Client: A methionine on one of the target's helices sits amid a cluster of nonpolar binder side chains. The target is an ABC transporter from Streptococcus, possibly just one domain, with this sequence: MIEDVIDAINGLIYLIEKFKINGLQVQVDYLKHLEQELRENSVPDLTTRQKMTIYNQLFPPRGGLSDINYWTNDFESRKQINEQLNTLKTVISDYLLLD

The starting design is a 91-residue minibinder: RRPLRLILGLFVLEEDEEGEAEPTPDGIRFPFKLFDRKDLDEPVGEAYVVADSLEDLRAGRPKYASVFLDGDDDVIEIDLENVRDRIRVVQ

Predicted structure:
């Protein structure tokens, strides 16, 4: 469970950096902070307040990971990368809202 | 009559009977108190849940929530339509 969230964080950062997806440096910084917290606090889970606060930083109503999108002319590459981005962000949002 | 509860993961939203529902362009806005599931004695904030009707809300079909954590001036917006199958409704 926690390892899946850490893997999703690292995968998302990798894709953002590899494909140079702009406008997300603040979110990348919060993702790195979240990963560190999860690695150091393996037993006690984050509180409701902590999870909602992190959610608001990563998934604001406008921008952030909510609007993450990779644009390229090649339809198949665009589809594949965006499906990966959506899968990874969903793992993170599910952890913050549902776990 | 028991207040309506929406249970979503580690969060419990409990109908705030002292508040009033308000019509909005997106539906009806229902006041709730927000609790951590591990501590139902003290709310951690307030929430306003929008649904098309009270019947839809009772059926587990909310649209979104605006959440205000105690001691925080910012609002948190949560899209509830994508997680409807994970909401447990209790009354």
């Amino acid at each position: 469970m926690i390892e899946d969230v850490i893997d999703a964080i690292n995968g998302l950062i990798y894709l953002i950096e590899k494909f140079k997806i702009n406008g997300l440096q603040v979110q990348v910084d919060y993702l790195k902070h979240l990963e560190q917290e999860l690695r150091e606090n393996s037993v006690p889970d984050l509180t409701t307040r902590q999870k909602m606060t992190i959610y608001n930083q990563l998934f604001p109503p406008r921008g952030g990971l909510s609007d993450i999108n990779y644009w390229t002319n090649d339809f198949e590459s665009r589809k594949q990368i965006n499906e990966q981005l959506n899968t990874l962000k969903t793992v993170i949002s599910d952890y913050l809202l549902l776990d | 009559r028991r207040p309506l509860r929406l249970i979503l993961g580690l969060f419990v939203l409990e109908e705030d009977e002292e508040g009033e529902a308000e019509p909005t362009p997106d539906g009806i806005r229902f006041p709730f108190k927000l609790f951590d599931r591990k501590d139902l004695d003290e709310p951690v904030g307030e929430a306003y849940v929008v649904a098309d009707s009270l019947e839809d809300l009772r059926a587990g079909r909310p649209k979104y929530a605006s959440v205000f954590l105690d001691g925080d001036d910012d609002v948190i917006e949560i899209d509830l339509e994508n997680v409807r199958d994970r909401i447990r409704v209790v009354q």

Consultant: That is target Met52. All the structures and outcomes here are computed, and none is confirmed by experiment.

Client: Binder Leu69, on a strand, rests against target Arg49 and Met52. What does Leu69 to Glu do?

Consultant: Predicted binding is about the same, so the start remains the current lead. Glutamate forms a salt bridge with Arg49, but the binder shifts and loses hydrogen bonds to target Thr48 and Arg49, perhaps cancelling the gain.

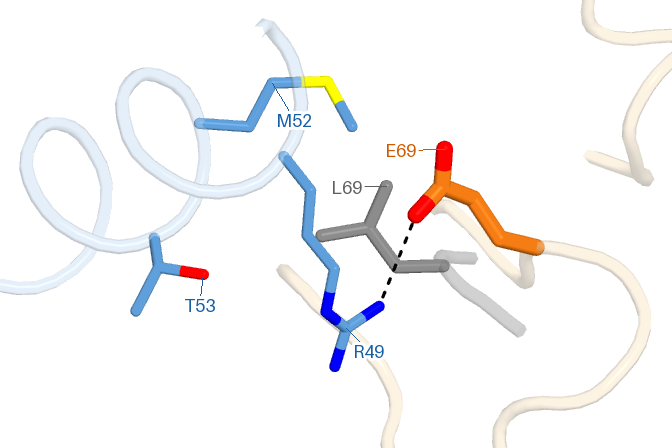
Leu69 to Glu, with the old side chain gray, the new one orange, and target Arg49, Met52 and Thr53 blue. The close-ups each come from a single predicted structure, whose polar contacts are dashed; the text counts only contacts that most of the models share.

Client: And Asp72 to Glu, where a binder loop grazes target Arg49?

Consultant: No real change in binding is expected, and Asp72 stays. The longer side chain pairs with Arg49, but competition from water may limit the benefit.

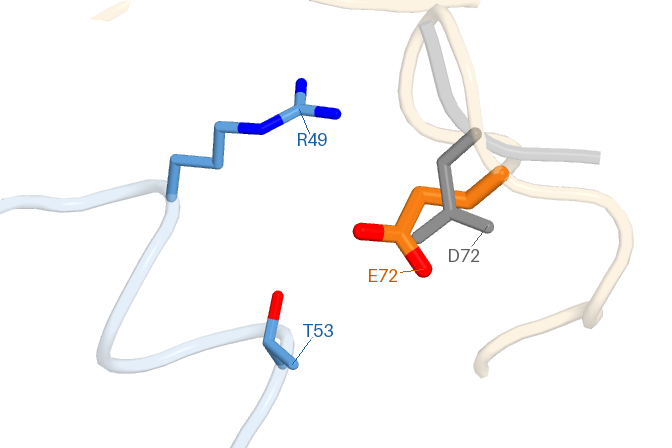
Asp72 to Glu, with target Arg49 and Thr53.

Client: Binder Leu8, on a strand, and Arg86, on a helix, touch target Leu98, and Arg86 also pairs with target Asp94. What about Leu8 to Arg with Arg86 to Asp?

Consultant: This candidate is expected to be a weaker binder and is dropped. Its placement is uncertain. Charge beside Leu98 or repulsion from Asp94 could be responsible.

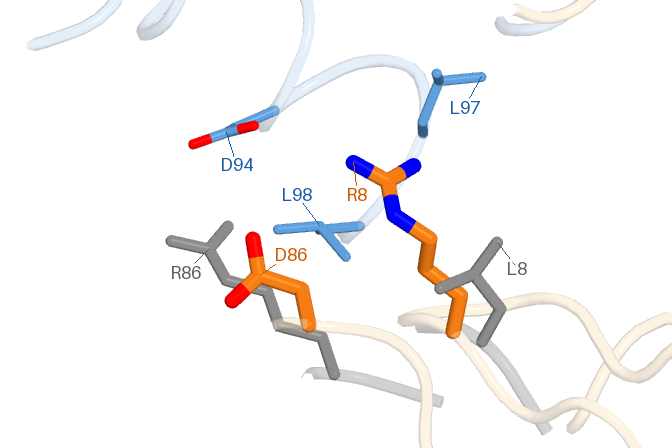
Leu8 to Arg and Arg86 to Asp, with target Asp94, Leu97 and Leu98.

Client: On the binder's strands, Asp36 hydrogen-bonds to target Thr48, while Ile76 meets target Met52, Tyr55 and Asn56. How does Asp36 to Leu with Ile76 to Thr fare?

Consultant: The pair is predicted to weaken binding, so neither is kept. No reliable arrangement emerges; losing either the hydrogen bond or the nonpolar bulk might matter.

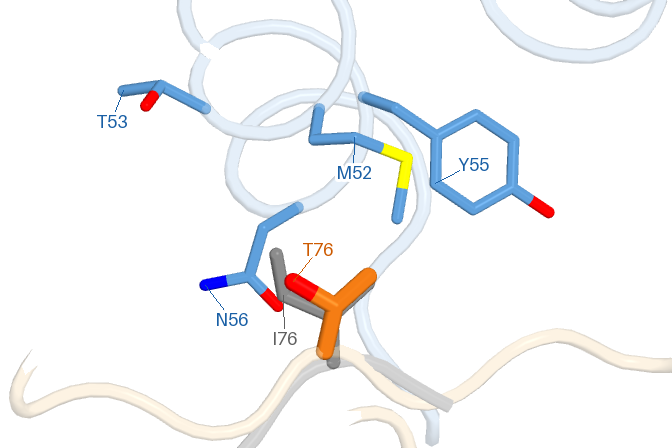
Ile76 to Thr, with target Met52, Thr53, Tyr55 and Asn56.

Client: What about Ile76 to Lys alone, against those same three residues?

Consultant: A weaker binder is expected, and Ile76 stays. The new contacts are unclear, but a flexible, charged side chain probably suits the methionine and tyrosine poorly.

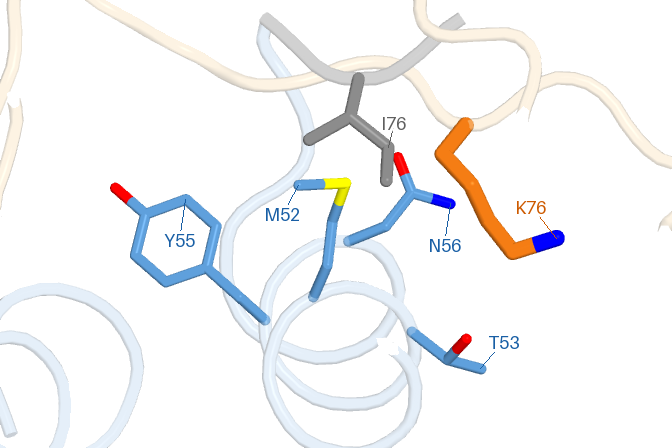
Ile76 to Lys, with target Met52, Thr53, Tyr55 and Asn56.

Client: And binder Leu8 to Tyr, at the contact with target Leu98?

Consultant: That is predicted to weaken binding and is set aside. The binder cannot be placed with confidence. Perhaps this spot prefers a compact nonpolar side chain.

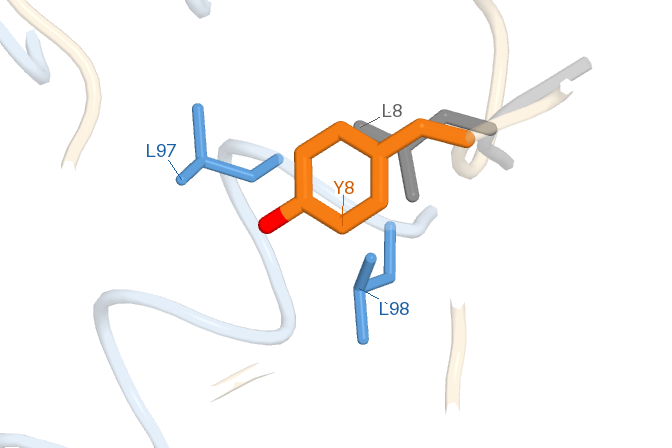
Leu8 to Tyr, with target Leu97 and Leu98.

Client: Binder Val75, in a loop, brushes target Asn56, and Glu77, on a strand, lies against target Pro61. What of Val75 to Glu with Glu77 to Val?

Consultant: This is expected to be a stronger binder and becomes the current lead. Both positions keep their contacts, while binder Ile78 gains target Met52 and Tyr55. Valine may suit proline's nonpolar ring better, though neither replacement can be credited alone.

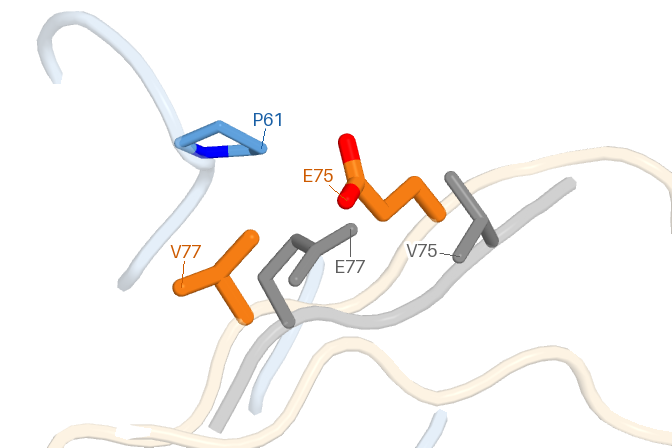
Glu77 to Val and Val75 to Glu, with target Pro61.

Client: Binder Asp70, in a loop, hydrogen-bonds through its backbone to target Arg49. What follows from Asp70 to Pro?

Consultant: Predicted binding holds steady, and Asp70 is retained. The bond survives, plausibly because it does not need the side chain.

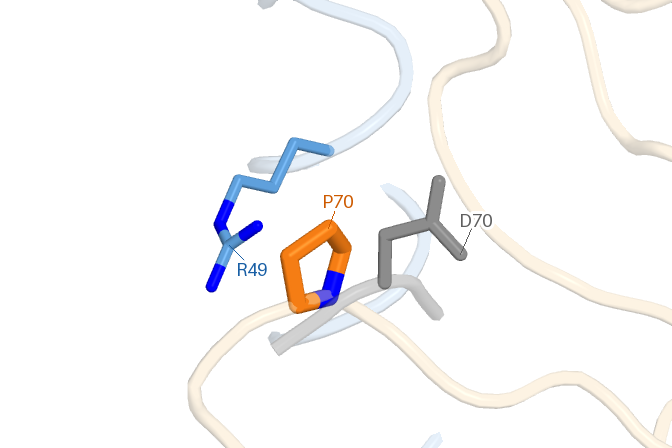
Asp70 to Pro, with target Arg49.

Client: Binder Asn82, on a helix, has no lasting contact with the target. What about Asn82 to Arg?

Consultant: It is predicted to strengthen binding and is carried forward. Arginine hydrogen-bonds to target Ser93 and takes over the salt bridge with target Asp94 from binder Arg86. Its reach and positive charge likely suit this polar patch.

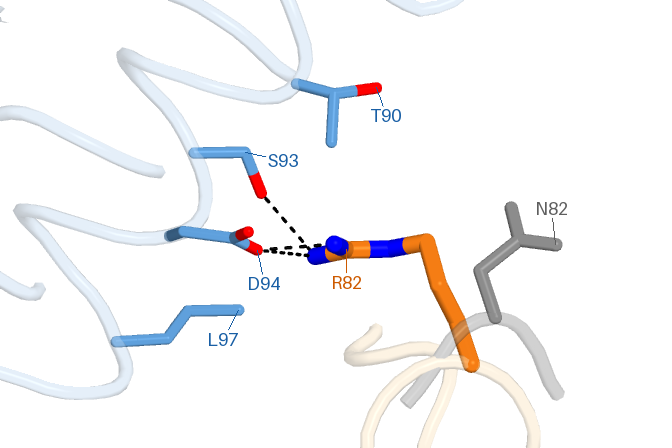
Asn82 to Arg, with target Thr90, Ser93, Asp94 and Leu97.

Client: With that arginine engaging Ser93 and Asp94, what does Arg82 to Thr do?

Consultant: The candidate is expected to be a weaker binder, so Arg82 stays. Both contacts vanish, presumably because threonine is too short. Binder Arg86 regains Asp94, apparently without making up the loss.

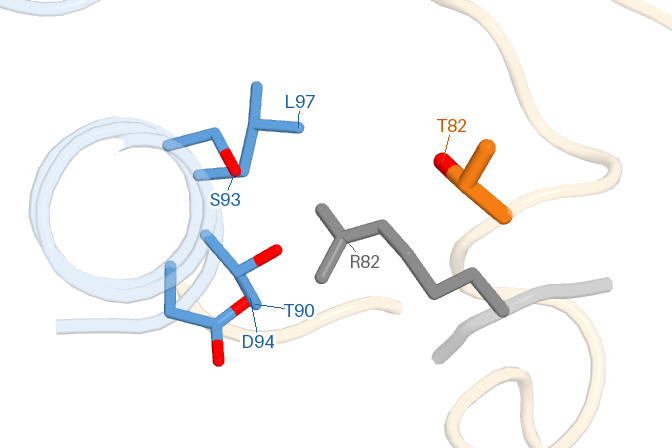
Arg82 to Thr, with target Thr90, Ser93, Asp94 and Leu97.

Client: Binder Phe11, on a strand, now touches target Thr48, Met52 and Leu97. How about Phe11 to Tyr?

Consultant: Binding is predicted to be much the same, and the current lead stands. Tyrosine hydrogen-bonds to Thr48's backbone but leaves Leu97, and binder Leu34 loses Met52. Gains and losses may balance.

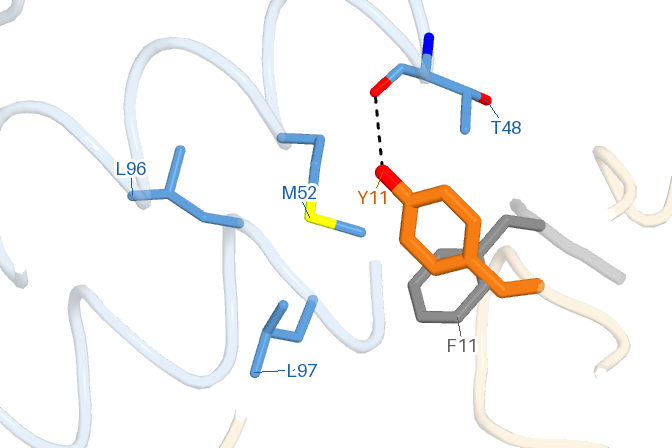
Phe11 to Tyr, with target Thr48, Met52, Leu96 and Leu97.

Client: Binder Arg37, in a loop, makes no consistent target contact, while Arg86 still leans on target Leu98. What about Arg37 to Val with Arg86 to Pro?

Consultant: Together they are predicted to weaken binding greatly, and both are dropped. There is no dependable picture of the complex. Proline may disrupt the binder's helix, but its effect is not isolated.

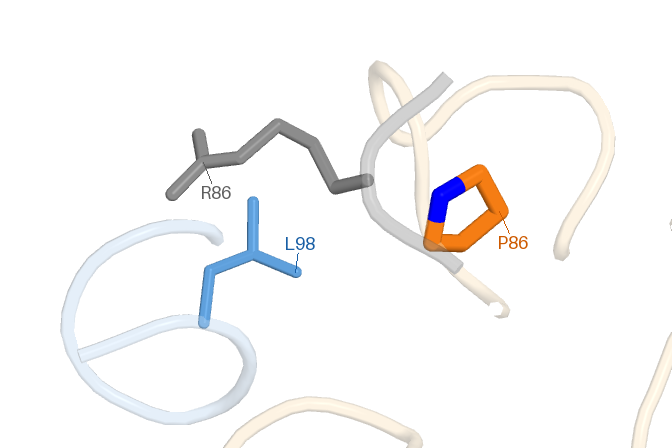
Arg86 to Pro, laid onto the earlier design's pose, with target Leu98.

Client: Binder Ile76 still meets target Met52, Tyr55 and Asn56. What does Ile76 to Tyr give?

Consultant: A much weaker binder is expected, so isoleucine remains. Tyrosine adds a hydrogen bond to target Thr53 but loses Tyr55, and binder Arg82 lets go of target Ser93. The ring may be too bulky, suggesting that shape matters here as well as nonpolar character.

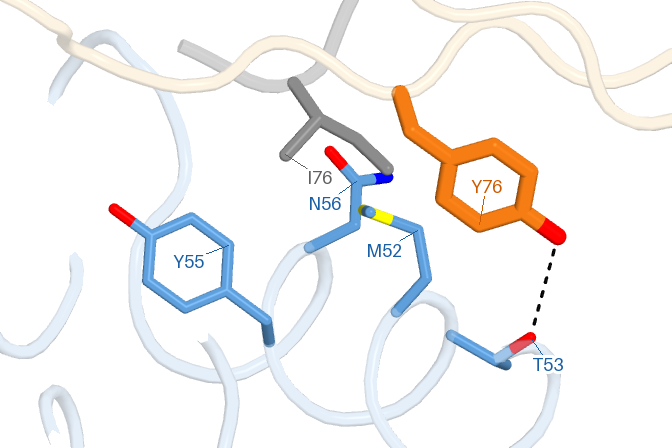
Ile76 to Tyr, with target Met52, Thr53, Tyr55 and Asn56.

Client: Binder Val44, on a strand, only skims target Arg49. And Val44 to Leu?

Consultant: This replacement is predicted to strengthen binding greatly and joins the current lead. Leucine reaches target Thr48. Binder Leu10 trades its backbone hydrogen bond with Thr48 for one with target Leu97, and settles against Leu97 and Leu98. The extra length may fill a gap and reseat that loop.

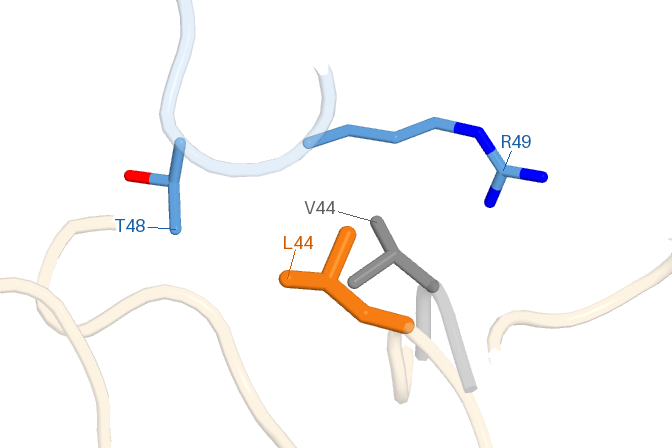
Val44 to Leu, with target Thr48 and Arg49.

Client: What about binder Asp36 to Leu alone, where aspartate hydrogen-bonds to target Thr48?

Consultant: That is expected to be a far weaker binder, and Asp36 stays. Leucine touches Thr48 but cannot bond to its hydroxyl, and binder Leu10 loses target Lys51 and Leu97. The hydrogen bond probably helps align this region.

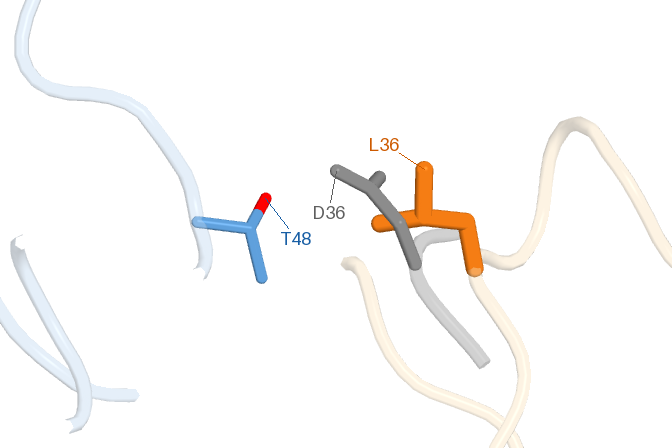
Asp36 to Leu, with target Thr48.

Client: Binder Leu10 has its backbone bond and contacts target Lys51, Leu97, Leu98 and Asp99. Binder Val90, on a strand, has no regular target partner. What of Leu10 to Arg with Val90 to Ile?

Consultant: The combination is predicted to weaken binding and is not kept. Arginine pairs with target Asp45 and hydrogen-bonds to target Leu46 and Thr48, but leaves Leu97 and Leu98 and sits near the positive Lys51. Ile90 stays off the interface, so arginine is the likelier cause, though that is not isolated.

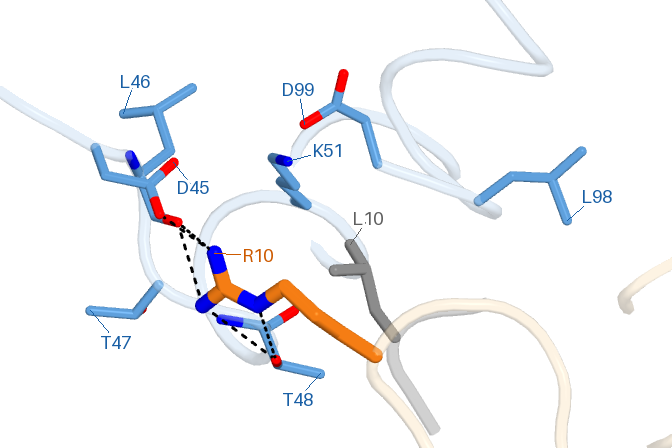
Leu10 to Arg, with target Asp45, Leu46, Thr48, Lys51, Leu98 and Asp99.

Client: Which candidate is best overall?

Consultant: The one carrying Val44 to Leu, Val75 to Glu, Glu77 to Val and Asn82 to Arg. It is expected to be a much stronger binder than the start, and its interface is modelled with confidence: RRPLRLILGLFVLEEDEEGEAEPTPDGIRFPFKLFDRKDLDEPLGEAYVVADSLEDLRAGRPKYASVFLDGDDDEIVIDLERVRDRIRVVQ

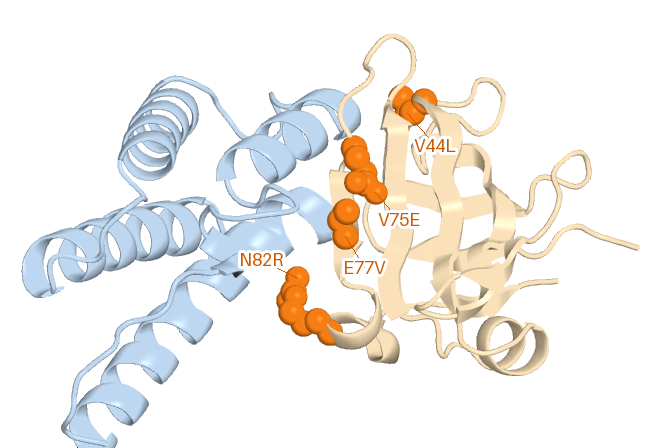
The final complex, with the target pale blue, the binder pale orange and side chains that differ from the start as orange spheres.

Client: So what does this target want from a binder?

Consultant: The predictions favor well-fitted nonpolar side chains: binder Leu34, Val67, Leu69 and Ile76 around target Met52, binder Leu8, Leu10 and Ile78 along target Leu97 and Leu98, and binder Leu44 against target Thr48. Binder Val77, on target Pro61, is supported only together with Glu75. They also favor two polar anchors, binder Asp36 for target Thr48 and the long, positive Arg82 for target Ser93 and Asp94.

New salt bridges to target Arg49 bring no predicted gain. In the binder, the predictions argue against lysine or tyrosine at 76, tyrosine at 8, leucine at 36 and short side chains at 82, and, less certainly, against arginine at 10 and proline at 86.